# Editing a minibinder against a winged helix-turn-helix regulator

The target is a winged helix-turn-helix transcriptional regulator from Actinomycetes.

Target sequence: SFGRAAGWGVGRALWGGGGGGEPRSMRYSELSRLLAGVSQKMLTQTLRSLERDGLITRTVKPTVPVTVTYELTELGLSLHQMMRGLKSWAETHMDEVLAHRDTYDERDAG

Starting binder: MKKFKKFLIKLFIIFAALFDPKEGEKYWKKLKKGELTEEDEEELRRAFQKASPETQSFILKLFILDALEYGAFDEEEEEEEEE

Computed backbone of the complex, before any changes:
Amino acid sequence: SFGRAAGWGVGRALWGGGGGGEPRSMRYSELSRLLAGVSQKMLTQTLRSLERDGLITRTVKPTVPVTVTYELTELGLSLHQMMRGLKSWAETHMDEVLAHRDTYDERDAG
Amino acid sequence: MKKFKKFLIKLFIIFAALFDPKEGEKYWKKLKKGELTEEDEEELRRAFQKASPETQSFILKLFILDALEYGAFDEEEEEEEEE
């Protein structure tokens, strides 16, 4: 399942033509716990912004207690794939970037 | 908490190494060598807290998208992390 974690562009089975993706929903409390260093105000505003942009959907079920969950839309998934590509690029190329910086900076080394 | 620290720290270090090299390169090198300490991670968390609201929002959006998808990948399904 994790074979795609090494790169992006793996539009693979998660959304294979619009039906095969694996929906993941998380409760607000789960997200809040993952982001313990972030105020609830900031978390709530960020989730609202993502919902407004159509990147996630929020579901409210009238259970006791009320259940609020979030999950990616297709648009959100496409943006996430680009984000994973950036992470992969950095992991692959950052040492090259640092080497170029070192070469550039050596001209001023005293 | 491990998932948050691990992913958010990596992403923050990547952006810092690219766009604020004074501090970012130090943490990238530690990350690559497996030498990040809890103190380093706390320092990075504090730096995130001091970032502008716009920067915080941007990074949080990326993290939330990954958390919603990452939960589907099973890397953090209790594979080997328990510390």

All structures and binding outcomes here come from a model; none has been measured.

## Round 1: Leu62Trp and Tyr70Asp

Does the Leu62Trp and Tyr70Asp variant bind the target less or more avidly than the starting design?

Prediction: More avidly. Both edits carry forward.

Both sit in binder helix 4. Leu62 rests against target Met83, whereas the larger Trp62 also reaches target Leu86 and Lys87. Tyr70 lies against target Arg84, and Asp70 turns that contact into a salt bridge. Broader packing and charge pairing may both help, but their contributions cannot be separated.

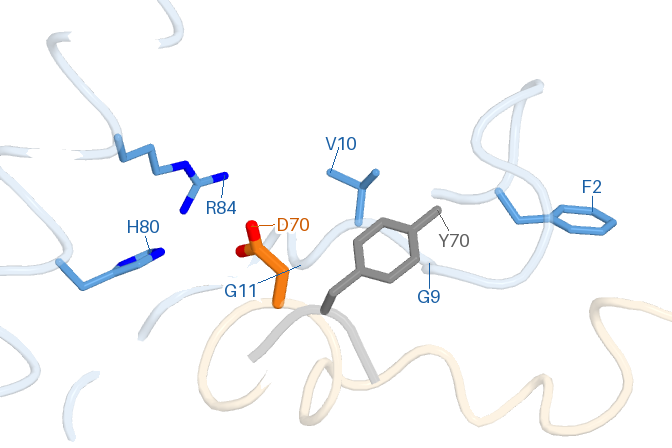
Tyr70Asp near target His80 and Arg84, with the old side chain gray, the new one orange and target residues blue. These views use one predicted model apiece and draw its polar contacts as dashes; the discussion ignores those that don't recur across predictions.

## Round 2: Leu8Trp

Is Leu8Trp bad news for binding?

Prediction: Yes, it's bad news. Leu8 stays.

In binder helix 1, Leu8 only brushes target Leu35 and Val38. Tryptophan makes fuller contact with that leucine, but the binder shifts on the target, suggesting that the bulky ring does not fit the existing arrangement.

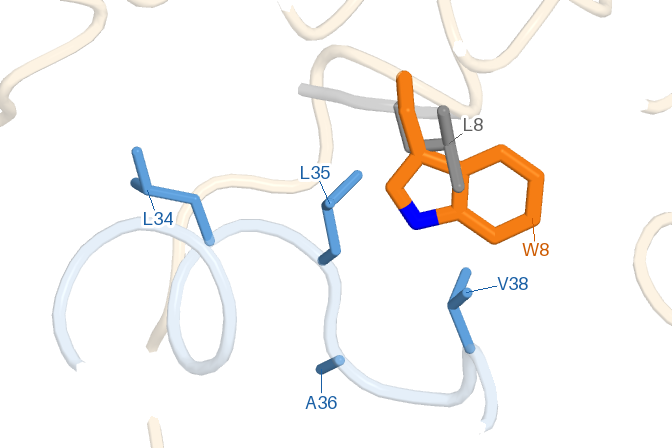
Leu8Trp with target Leu34, Leu35, Ala36 and Val38.

## Round 3: Trp28Tyr and Phe63Tyr

After Trp28Tyr and Phe63Tyr, does the binder hold the target more or less avidly?

Prediction: Less avidly, it seems. Neither edit is kept.

Trp28, in binder helix 2, lies against target Glu91 and Met94 and hydrogen-bonds to Asp95. Tyrosine keeps only the methionine contact and adds target Leu98. In helix 4, position 63 touches target Leu34 and Leu35 with either ring. The lost hydrogen bond could be the cost, as could a polar hydroxyl beside two leucines.

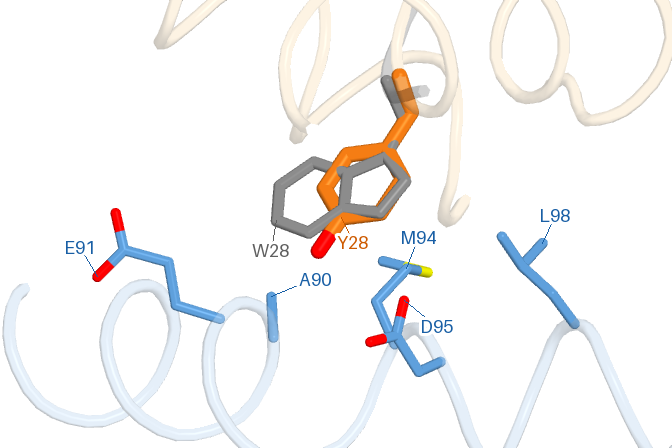
Trp28Tyr with target Glu91, Met94, Asp95 and Leu98.

## Round 4: Phe63Ile

Is binding preserved in the Phe63Ile variant?

Prediction: No, it's reduced. Phe63 stays.

The phenylalanine in binder helix 4 spans target Leu34 and Leu35, while isoleucine reaches only Leu35. Neighbouring binder residues gain contacts, but Trp62 loses target Leu86. A broad, flat ring probably covers this nonpolar patch better than a shorter, branched chain.

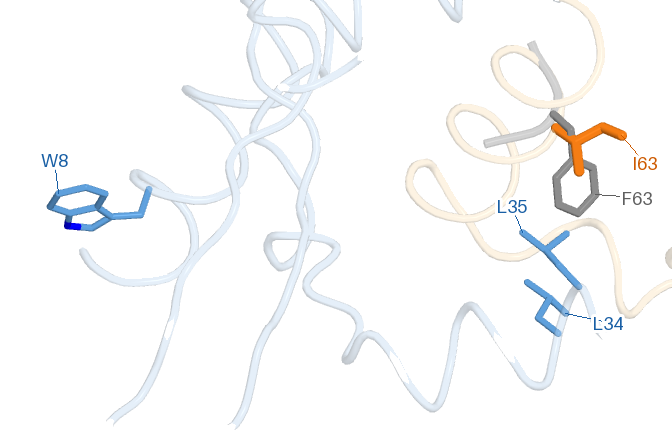
Phe63Ile with target Trp8, Leu34 and Leu35.

## Round 5: Trp28Met

What is your best estimate: does Trp28Met strengthen, weaken or preserve binding?

Prediction: Weakens, by this estimate. Trp28 stays.

Like tyrosine at this helix 2 position, methionine touches target Met94 and Leu98 but gives up Glu91 and the hydrogen bond to Asp95. The binder also moves, and its Leu18 loses a backbone hydrogen bond to target Arg101. Both replacements suggest that the site prefers tryptophan's combination of a wide ring and a well-placed NH donor.

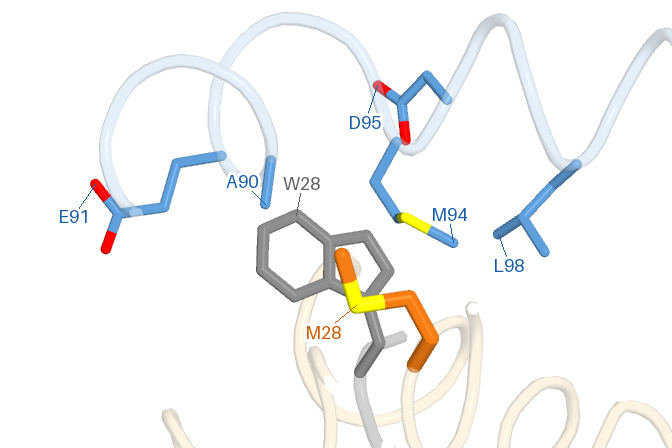
Trp28Met with target Glu91, Met94, Asp95 and Leu98.

## Round 6: Lys3Ile and Leu65Tyr

Does the Lys3Ile and Leu65Tyr variant bind less or more avidly than the best design so far?

Prediction: Less avidly. Both edits are dropped.

Binder loop position 3 has no lasting target contact either way. In helix 4, Leu65 nestles among target Leu72, Leu79 and His80, and tyrosine adds Leu50 and Met83. However, the binder shifts, losing the hydrogen bond from its Asp66 to target His80 and the salt bridge from its Asp70 to target Arg84. Tyrosine may be too large here, though it is not tested alone.

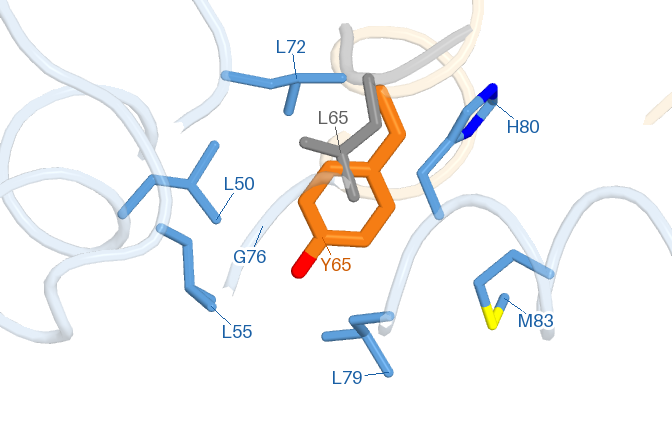
Leu65Tyr with target Leu50, Leu72, Leu79, His80 and Met83.

## Round 7: Gln56Trp

May I ask whether Gln56Trp is bad news for binding?

Prediction: Yes, it's bad news. Gln56 stays.

Gln56, in binder helix 4, leans on target Met42, whereas tryptophan finds no stable partner. The binder repositions, and its Trp62 loses target Leu86 and Lys87. Contacts gained elsewhere apparently do not make up for the disruption.

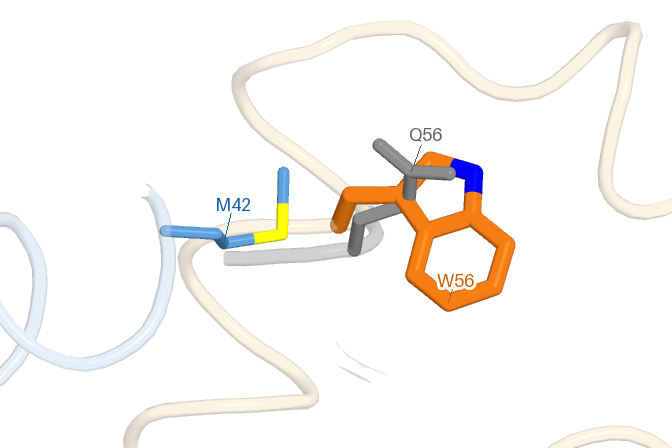
Gln56Trp with target Met42.

## Round 8: Lys5Ser and Pro21Ser

After Lys5Ser and Pro21Ser, does the binder hold the target more or less avidly?

Prediction: More avidly, it seems. Both edits carry forward.

Both lie in binder loops. Lys5 has no consistent target contact, and Ser5 just grazes target Leu34. Pro21 rests on target Arg101; Ser21 does not, but binder Asp20 now meets that arginine and forms a salt bridge. Removing the rigid proline may let the loop present its aspartate, although either edit could account for the gain.

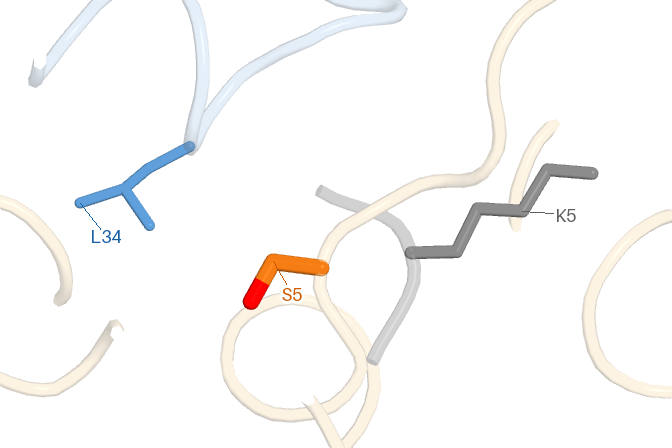
Lys5Ser with target Leu34.

## Round 9: Ile64Leu and Glu69Leu

Is binding preserved with Ile64Leu and Glu69Leu?

Prediction: Yes, essentially preserved. Neither edit is adopted.

In binder helix 4, position 64 keeps target Thr46, Leu47 and Leu50 while trading Leu35 for Leu31 and Leu43. Position 69 keeps target Leu72 and His80 and adds Gly21, Glu22 and Pro23. Meanwhile, binder Leu65 loses target Leu72. Gains and losses may cancel, so wider contact need not improve predicted binding.

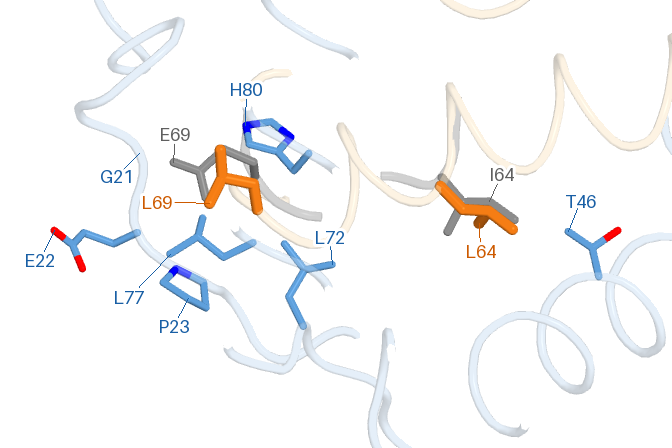
Ile64Leu and Glu69Leu with target Gly21, Glu22, Pro23, Thr46, Leu72 and His80.

## Round 10: Phe7Arg

Would you estimate that Phe7Arg strengthens, weakens or preserves binding?

Prediction: Strengthens, by this estimate. Arg7 carries forward.

Phe7, in binder helix 1, touches target Lys87, while arginine has no persistent partner on the target. Elsewhere, binder Leu18 gains target Leu86 and binder Leu60 gains target Thr46, but other packing is lost. The contacts do not clearly explain the improvement.

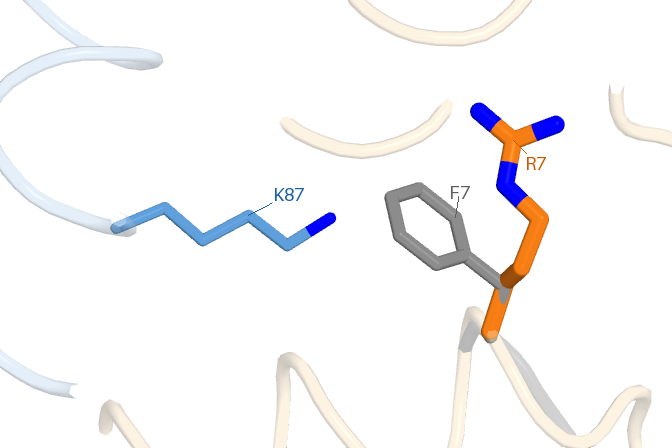
Phe7Arg with target Lys87.

## Round 11: Ser5Thr

Does the Ser5Thr variant bind less or more avidly than the best design so far?

Prediction: About equally avidly. Ser5 stays.

Threonine adds a methyl group to this binder loop, turning a glancing touch on target Leu34 into firmer packing. That extra surface seems too small to matter.

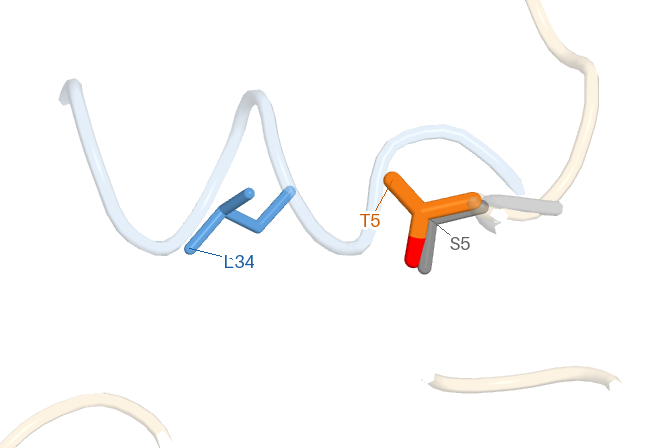
Ser5Thr with target Leu34.

## Round 12: Ala72Met and Glu78Phe

Are Ala72Met and Glu78Phe bad news for binding?

Prediction: No, neither good nor bad. The edits are not kept.

In the binder's tail, Ala72 skims target Arg24 and Glu78 forms a salt bridge with target Arg33. Neither nonpolar replacement settles on the target. The bridge may be worth little, as is common for exposed charge pairs in loops.

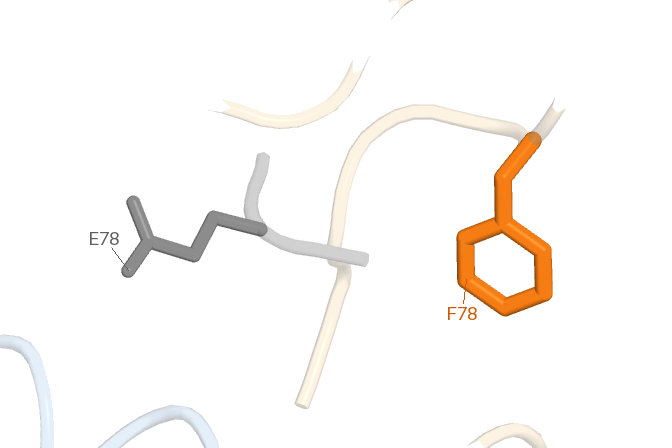
Glu78Phe, with the old binder overlaid on the new pose and no target residue near enough to draw.

## Round 13: Lys2Arg and Ala17Asp

After Lys2Arg and Ala17Asp, does the binder hold the target more or less avidly?

Prediction: Far less avidly, it seems. Both edits are dropped.

Binder loop position 2 moves from target Gly37 to Ala36. In helix 1, Asp17 retains alanine's contact with target Met94 and its backbone hydrogen bond to Arg101. However, binder Leu18 loses its own backbone bond to that arginine, and binder Asp20 loses its salt bridge. A charge against methionine may unsettle this network, though the paired edits leave the cause uncertain.

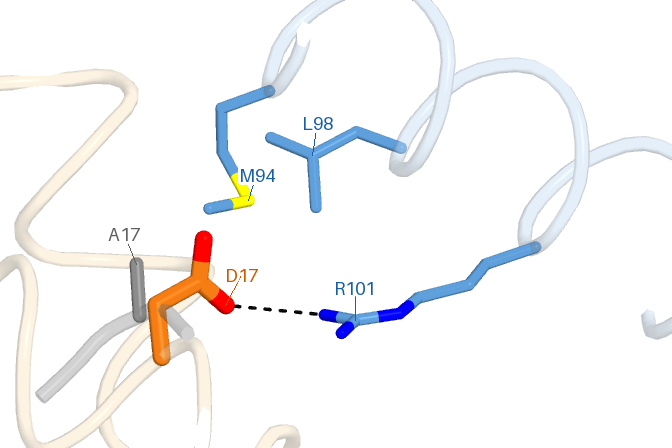
Ala17Asp with target Met94, Leu98 and Arg101.

## Round 14: Arg45Gln

Is binding preserved in the Arg45Gln variant?

Prediction: Preserved and improved. Gln45 carries forward.

Arg45, in binder helix 3, makes no regular target contact, and glutamine only brushes target Gly37. Binder Lys10 and Trp62 lose packing against target Glu91 and Leu86, respectively. A shorter, neutral side chain may suit this edge, but the contacts do not account for the gain.

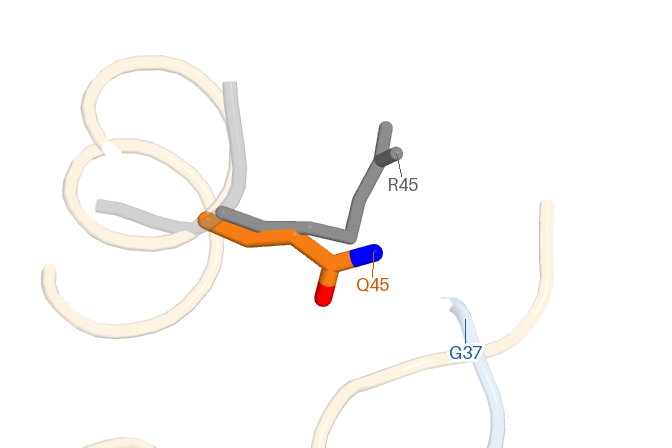
Arg45Gln with target Gly37.

## Round 15: Ser5Ile and Glu76Gln

What is your best estimate: do Ser5Ile and Glu76Gln strengthen, weaken or preserve binding?

Prediction: They weaken it greatly, by this estimate. Neither is kept.

Both binder loop positions touch the target only lightly: position 5 stays by target Leu34, while 76 moves from target Arg27 to Glu30. The binder shifts, its Lys2 leaving target Ala36 and its Phe4 trading target Gly37 and Val38 for Leu34. This rearrangement may be the cost, but it cannot be pinned on either edit.

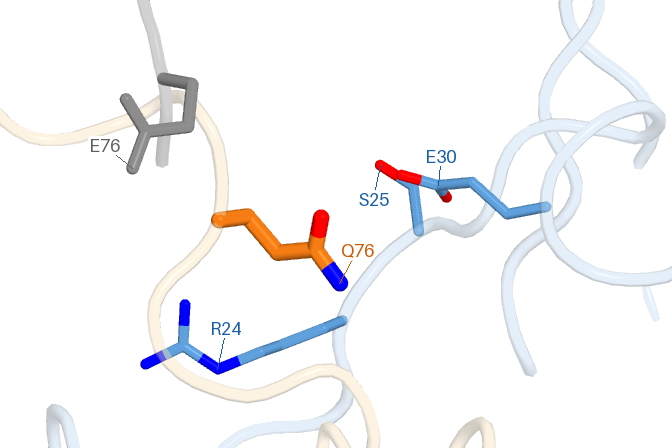
Glu76Gln with target Arg24, Ser25 and Glu30, the old binder overlaid on the new pose.

## Round 16: Leu60Val

Does the Leu60Val variant bind less or more avidly than the best design so far?

Prediction: About equally avidly. Leu60 stays.

In binder helix 4, Leu60 contacts target Val38, Met42 and Thr46. The shorter valine loses the methionine but keeps the others, suggesting that a smaller nonpolar side chain is enough here.

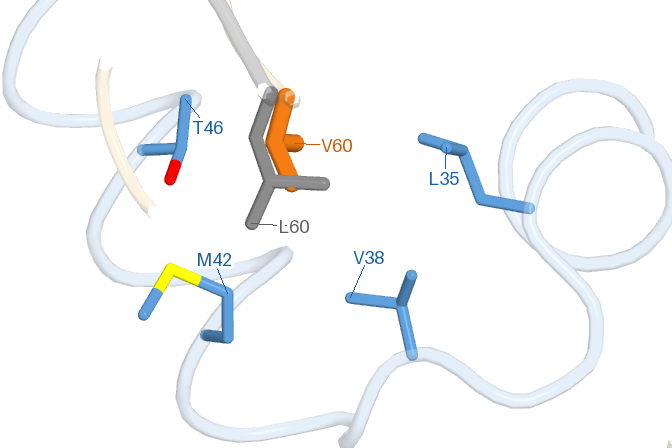
Leu60Val with target Leu35, Val38, Met42 and Thr46.

## The overall best design

The best design comes from round 14 and combines Lys5Ser, Phe7Arg, Pro21Ser, Arg45Gln, Leu62Trp and Tyr70Asp. It is predicted to bind far better than the start, with a confidently modelled interface.

Final binder: MKKFSKRLIKLFIIFAALFDSKEGEKYWKKLKKGELTEEDEEELQRAFQKASPETQSFILKWFILDALEDGAFDEEEEEEEEE

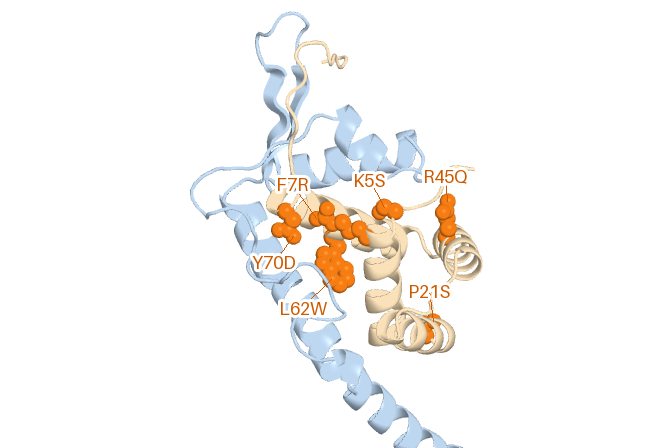
The final complex, with the target pale blue, the binder pale orange and side chains that differ from the start as orange spheres.

## What this target wants from a binder

The predictions favor a nonpolar face on binder helix 4: Phe63 across target Leu34 and Leu35, and aliphatic side chains at 60, 64 and 65. Valine is tolerated at 60, as is leucine at 64 alongside Glu69Leu. Trp62 against target Met83 and Lys87 and Asp70 opposite target Arg84 are favored as a pair.

At a second patch, they favor binder Trp28, which lies on target Met94 and hydrogen-bonds to Asp95, and backbone hydrogen bonds from binder Ala17 and Leu18 to target Arg101. At the binder's margins, they favor Arg7, Gln45 and the paired serines at 5 and 21, for less clear reasons.

The predictions argue against tryptophan at binder positions 8 and 56, methionine at 28 and isoleucine at 63. Tyrosine at 28, 63 or 65, aspartate at 17 and the Ser5Ile and Glu76Gln combination are also suspect, though tested only in pairs. Every variant that shifts the binder's placement is predicted to bind less well, even when it gains contacts.